# Designing a minibinder for an LprI-like protein

Our target is a protein from Gammaproteobacteria that contains a lysozyme inhibitor LprI-like N-terminal domain. Its site is mostly helical, with hydrophobic patches set among charged side chains.

Here is the target sequence, which may be one domain of the protein: MFRLIVLCLFCISVQSFADELGPDCSLPESLCQLEKEFEASDAELNRVYKDIMHRIKVGELPKRALVDASDLKQSLTISQRSWLKFKEKNCDAFYVLNSGGMQRNEARLECEIEMANDRTQYLKMWY

And here is our starting binder, 67 residues long: DDDEDALARRAEFDEIVEEMRRRYLRDAERDARRAGNGNGNAYSPEYYLRMFLIRVRHIARALRAIA

Structure prediction before any mutation:
Amino acid sequence: MFRLIVLCLFCISVQSFADELGPDCSLPESLCQLEKEFEASDAELNRVYKDIMHRIKVGELPKRALVDASDLKQSLTISQRSWLKFKEKNCDAFYVLNSGGMQRNEARLECEIEMANDRTQYLKMWY
Amino acid sequence: DDDEDALARRAEFDEIVEEMRRRYLRDAERDARRAGNGNGNAYSPEYYLRMFLIRVRHIARALRAIA
């Protein structure tokens, strides 16, 4: 099962199952709490990102008056995708650093929460 | 143009998910070996699957938000 492409074929189905993992968490309590914290930090990051993208589209980002809106949108999109890939690698490295213990998934979530909050603060400088 | 962007986003998602899948499978094998030698502990198979699914959810949401 785990060695097969089944997990890849489950990507569409997996998203549905992942959404059903909701507030009833069967994982250890510390991991459940970190998951909830991450979801909140991620939601705030995505809210800020989408708000900035909207402001670029409607011309309400005045600190960038000399820059073409299309260039801003493209640059921000590329930056956010690159940041996501970096976060995955960076927090994976932190997961590996903690692989000698039973707390490595908690460490990864802590890393992801911190990076999401830091990215949110950076994006707020675009206003 | 939009079709090419959608294919690129799906390829990006698939690549990240494939790396995650390999990570958790390798971890499960390594943990099992260490536990068998008395040099550590392993999680239940359900734990590895649930952690993988949670991470897939996070990536899917992040990529959808960026699109």
């Amino acid at each position: 099962m785990f060695r097969l492409i089944v997990l890849c074929l489950f990507c569409i189905s997996v998203q549905s199952f992942a959404d059903e993992l909701g507030p009833d968490c069967s994982l250890p309590e510390s991991l459940c709490q970190l998951e909830k914290e991450f979801e909140a930090s991620d939601a705030e990051l995505n809210r800020v990102y989408k708000d900035i993208m909207h402001r670029i589209k409607v011309g309400e980002l005045p600190k960038r008056a000399l820059v073409d809106a299309s260039d801003l949108k493209q640059s921000l999109t590329i930056s956010q995708r690159s940041w996501l890939k970096f976060k995955e690698k960076n927090c994976d490295a932190f997961y590996v650093l903690n692989s000698g213990g039973m707390q490595r998934n908690e460490a990864r979530l802590e890393c992801e929460i911190e990076m999401a909050n830091d990215r949110t603060q950076y994006l707020k400088m675009w206003y | 143009d939009d079709d090419e962007d959608a294919l690129a986003r799906r390829a990006e998602f698939d690549e990240i998910v494939e790396e995650m899948r390999r990570r958790y499978l390798r971890d499960a094998e390594r943990d099992a070996r260490r536990a068998g030698n008395g040099n550590g502990n392993a999680y239940s198979p359900e734990y590895y699957l649930r952690m993988f699914l949670i991470r897939v959810r996070h990536i899917a949401r992040a990529l959808r938000a960026i699109a």

The binder's first helix runs past target residues R81, K85, K89 and Y95. Its second meets the target's L21, L27, E35, E39 and L84. Every structure and outcome we discuss comes from a model's prediction, with no experiment behind it. Each mutant is made from the best design so far and compared with it, and only improvements are carried forward.

## 1. Y24F

Introducing Y24F will, by prediction, leave binding to the target intact. This first-helix tyrosine hydrogen bonds to target N105, while phenylalanine, lacking the hydroxyl, finds no lasting contact. The bond appears dispensable, but with nothing gained, we keep Y24.

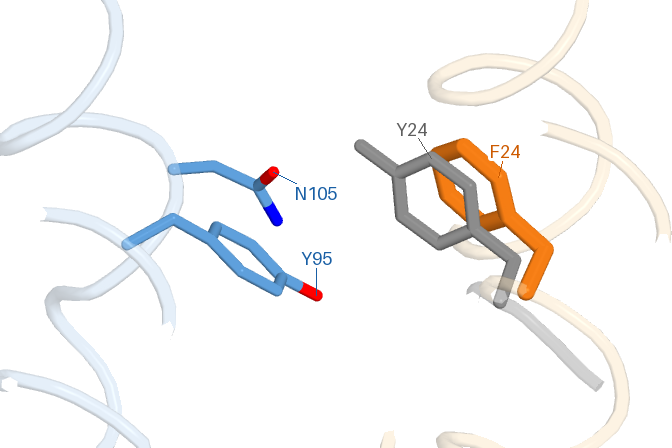
Y24F beside target Y95 and N105, with the old side chain gray, the new one orange and target residues blue. Here and below, any dashes link polar atoms that lie close in one sampled model; only those that persist from model to model count as bonds in the text.

## 2. Y47F/R50H/I54L

What Y47F/R50H/I54L produces in the model is tighter binding. All three replacements sit on the second helix. F47 gives up a hydrogen bond to target N105 but touches L27 as well as L31. H50 retains arginine's contacts with target S26 and L27 and adds L21. L54 settles against target L21 and E35, which isoleucine only grazed.

A closer fit to the target's leucines probably helps, though we cannot credit any one replacement. We carry all three forward.

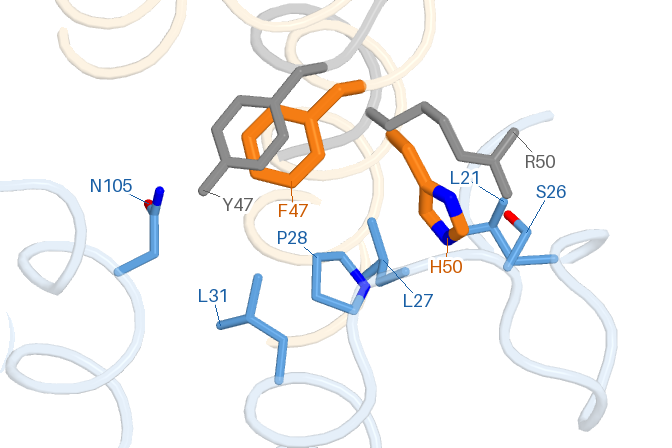
R50H and Y47F with target L21, S26, L27, L31 and N105.

## 3. D14R

If we introduce D14R, what we see is steady predicted binding. Neither side chain at this first-helix position holds a contact with the target, which may be why reversing the charge matters so little. D14 stays.

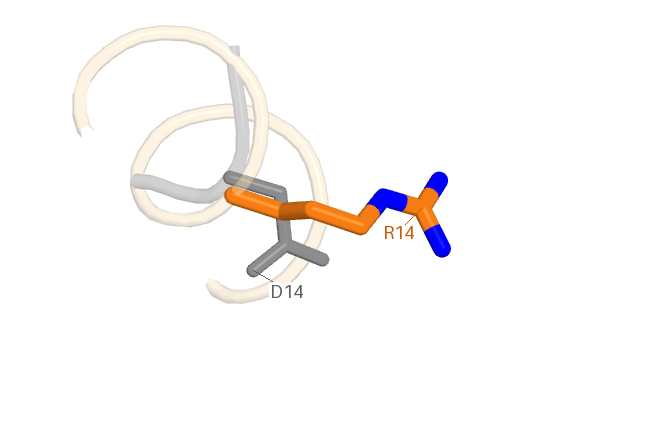
D14R, with no target residue near enough to draw.

## 4. L54E

Variant L54E is predicted to be strongly affinity-lowering. Leucine rests against target L21 and E35, whereas glutamate puts a negative charge beside the target's E35 and E39. Lost packing and charge repulsion are the likely costs, so we keep leucine.

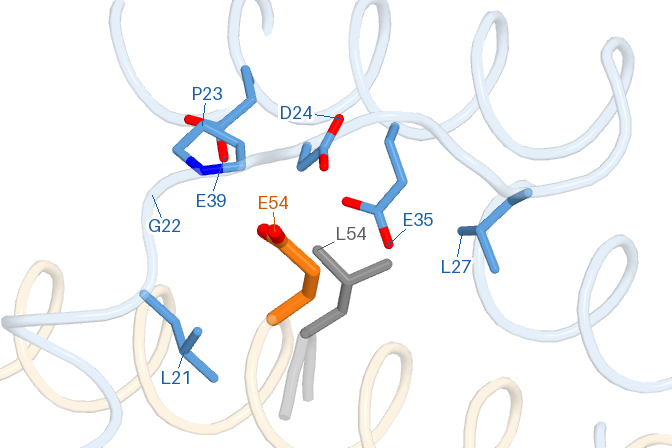
L54E among target L21, L27, E35 and E39.

## 5. M51L

M51L seems to leave computed affinity intact. Both side chains reach from the second helix to target L27 and N105, suggesting that either hydrophobic shape fits. Nearby, binder R55 switches its salt bridge from target E88 to E35. We stay with methionine.

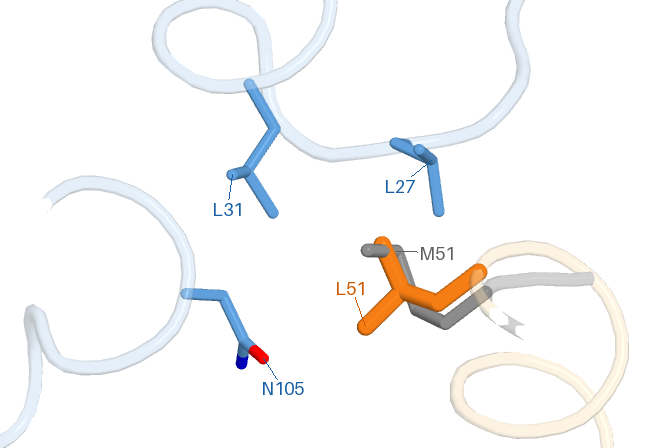
M51L with target L27, L31 and N105.

## 6. F52V/R64E/I66M

Introducing F52V/R64E/I66M is expected to lower binding. Along the second helix, position 52 trades target V14 for F2. Position 64 loses its salt bridge to target D19 and lies against V14 and Q15. Position 66 exchanges a backbone hydrogen bond to target Y49 for packing against it. The whole binder also shifts, so blame is hard to assign, and we drop this mutant.

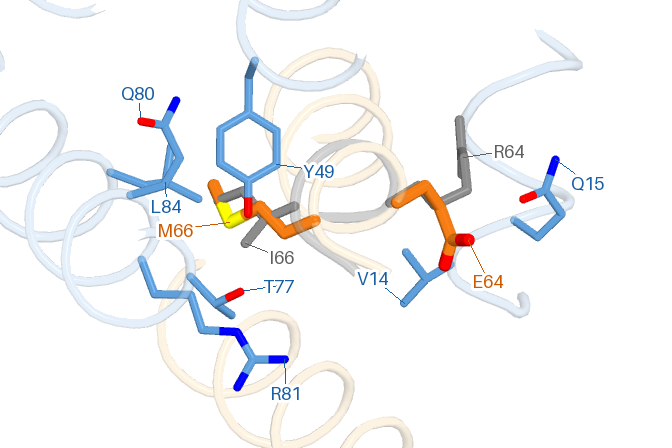
I66M and R64E with target V14, Q15, Y49, Q80, R81 and L84.

## 7. F52I/A62Y

What F52I/A62Y produces is much weaker predicted binding. I52 loses phenylalanine's contact with target V14. At binder position 62, alanine simply touches target L84, while tyrosine also reaches F38, W83 and K87 and hydrogen bonds to D42.

Why don't those extra contacts pay off? The binder moves, perhaps to accommodate the bulky ring, although the loss at position 52 could matter too. We keep neither replacement.

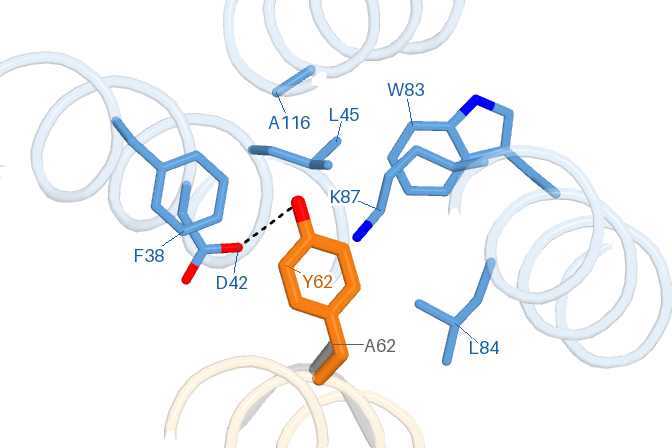
A62Y among target F38, D42, W83, L84 and K87.

## 8. R9V/M51L/H58R

If we introduce R9V/M51L/H58R, the model gives us looser binding. V9, on the first helix, removes a positive charge near target R81, and L51 preserves methionine's contacts. On the second helix, R58 replaces histidine's hydrogen bond to target E35 with salt bridges to E35 and E112.

That sounds favorable, so these contacts don't explain the result, though binder R57 does lose its bridge to target E39. Since M51L alone is neutral, suspicion falls on the other two. We discard the set.

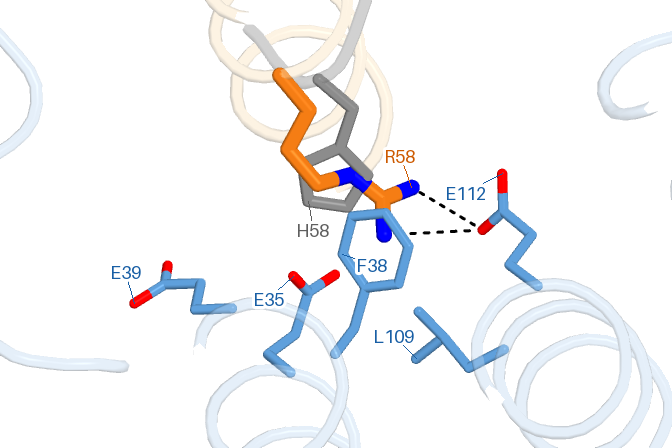
H58R with target E35, F38, E39 and E112.

## 9. F13M/L53I/L54E

Variant F13M/L53I/L54E is computed to be sharply affinity-lowering. Position 13, on the first helix, lets go of target Q15, and position 53, on the second, loses target A18. E54 again faces the target's acidic E35 and E39. Given its effect alone, that glutamate could account for the drop. None of these goes forward.

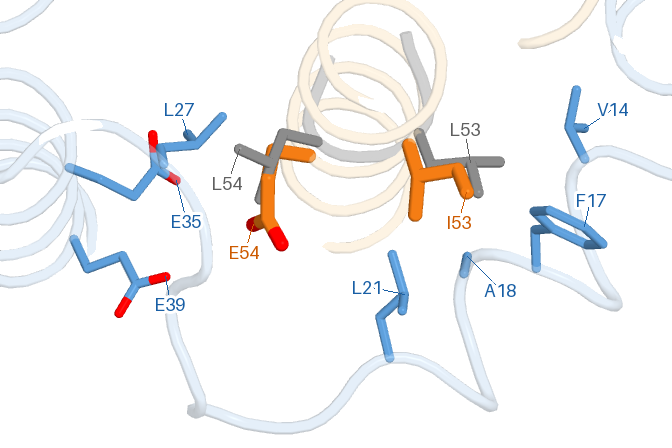
L53I and L54E with target F17, A18, L21, E35 and E39.

## 10. H50V/I59H

H50V/I59H seems to preserve modelled affinity. V50 still touches target L27 but loses L21 and the hydrogen bond to S26. Further along the second helix, H59 stays against target E88, adding a hydrogen bond to it and a contact with L84. The effects may cancel, or both may be small. The best design so far stands.

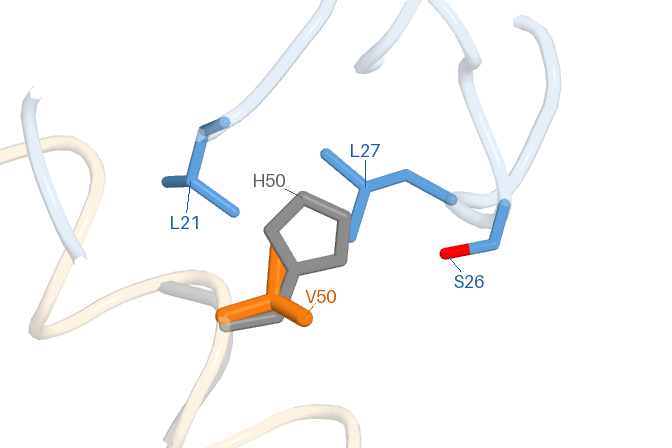
H50V beside target L21, S26 and L27.

## 11. E12L/I66M

Introducing E12L/I66M is predicted to raise binding. On the first helix, E12 forms salt bridges with target R81 and K85. Leucine instead lies against both, plausibly using the hydrocarbon stems of these long side chains. Binder D2 and D5 gain bridges to target K73 and R81, respectively.

M66 again swaps the backbone hydrogen bond to target Y49 for packing. We have now seen it in a loss and a gain, so its own contribution is uncertain. We adopt both replacements.

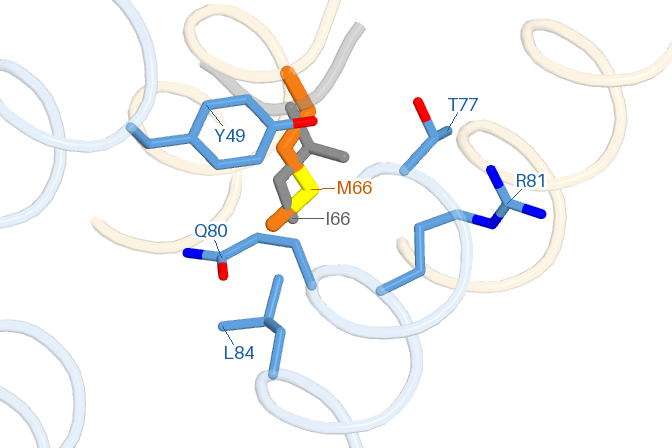
I66M among target Y49, T77, Q80, R81 and L84.

## 12. I16L

What I16L produces, where the target is concerned, is tighter predicted binding. Isoleucine at this first-helix position touches target E88, and leucine reaches L84 as well. Binder M20, Y24 and L25 also gain contacts with target R108, Y95 and F10, respectively. Moving the side chain's branch point may seat the helix better, and leucine generally suits helices well. We keep it.

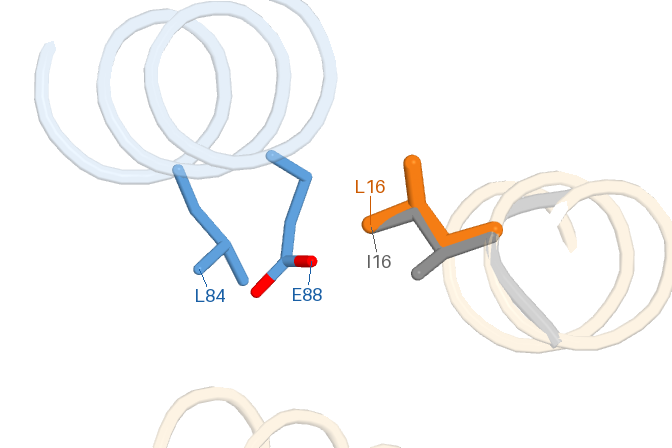
I16L beside target L84 and E88.

## 13. L16M/H58R/A62S

If we introduce L16M/H58R/A62S, we see far looser computed binding. M16 has the same partners as leucine. R58 again bridges to target E35 and E112, but sits near the positive R108. S62 hydrogen bonds to target D42 while bringing a polar group beside L84. Binder M20 and Y24 lose their recently gained packing, hinting at a poorer overall fit. We cannot separate the causes, and we keep none of the three.

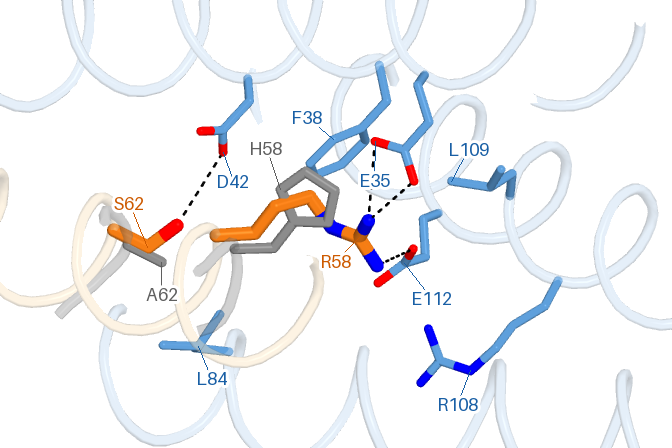
H58R and A62S with target E35, D42, L84, R108 and E112.

## 14. F47M/M51H/L54F

Variant F47M/M51H/L54F is modelled as affinity-preserving. M47 loses target L31, while H51 leaves target L27 for L31 and hydrogen bonds to N105. F54 gives up target L21 and lies against E35, F38 and E39. The binder repositions, so this stretch apparently allows another arrangement, including a larger uncharged residue at 54. The best design so far is unchanged.

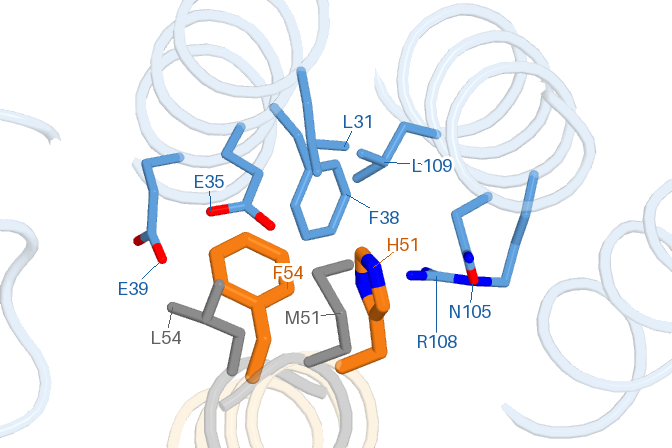
M51H and L54F with target L31, E35, F38, E39 and N105.

## 15. R9Y/L16M/L49W

R9Y/L16M/L49W seems to diminish predicted affinity greatly. Binder R9 and the second helix's L49 only brush the target, and their aromatic replacements make no lasting contact. M16 still meets target L84 and E88, yet binder D5 and A8 lose target R81, and binder E15 loses its bridge to target K89.

Contacts at the replaced positions explain little. L16M is shared by two large drops, which makes it suspect, but it is never isolated. We set this mutant aside.

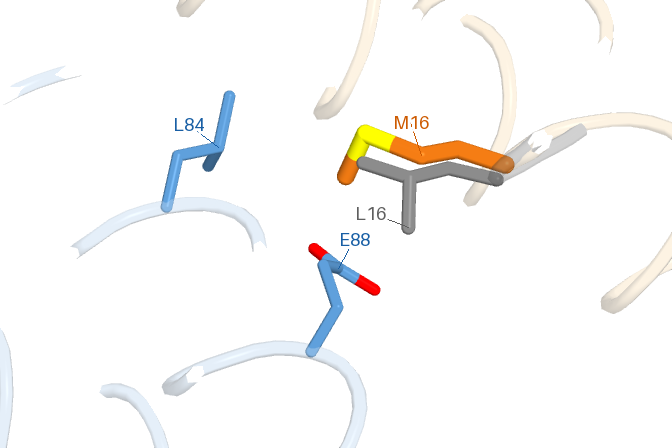
L16M beside target L84 and E88.

## 16. E19D/R30K/Y48E

Introducing E19D/R30K/Y48E will lower binding, according to the model. On the first helix, D19 preserves the bridge to target K89, and K30 avoids arginine's close approach to the like-charged target R104. On the second, E48 bridges to target R104, which tyrosine only skimmed, and hydrogen bonds to N105. These look like gains, but contacts lost at binder E15, M20 and Y24 may outweigh them. We leave all three out.

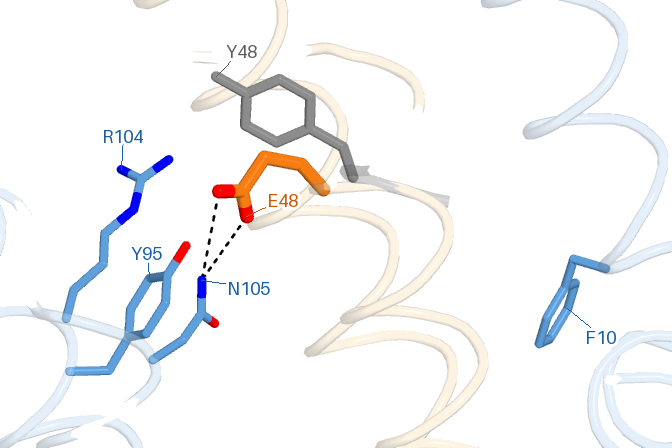
Y48E with target F10, Y95, R104 and N105.

## What this target wants

The overall best design is mutant 12, which carries E12L/I16L/Y47F/R50H/I54L/I66M. Its predicted binding is far better than that of the start, and its interface is modelled with confidence.

Here is its sequence: DDDEDALARRALFDELVEEMRRRYLRDAERDARRAGNGNGNAYSPEFYLHMFLLRVRHIARALRAMA

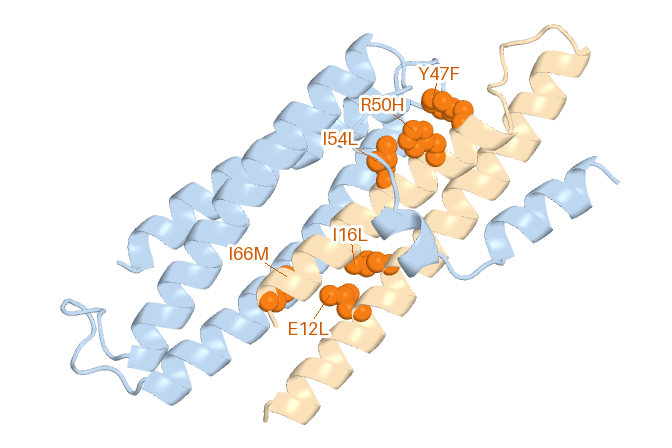
The final complex, with the target pale blue, the binder pale orange and side chains that differ from the start as orange spheres.

The predictions favor well-fitted hydrophobic side chains, even beside charged target residues. On the first helix, that means leucine at 12 against target R81 and K85 and, most clearly, leucine at 16 against target L84 and E88. Around them, binder D2, D5, E15, E19, D27 and D31 pair with the target's positive charges.

On the second helix, they favor binder F47, H50, L53 and L54 over the target's L21, L27 and L31 patch, with some latitude at 47, 50, 51 and 54. The best design also has F52 against target V14, H58 bonded to target E35, a small A62 beside target L84, and M66 against target Y49.

Above all, the predictions argue against a negative charge at binder position 54. More tentatively, since these come only in combinations, they disfavor methionine at 16, arginine at 58, losing the ring at 52, and enlarging 62. And they warn us that an added salt bridge or hydrogen bond need not improve a design when packing is lost elsewhere.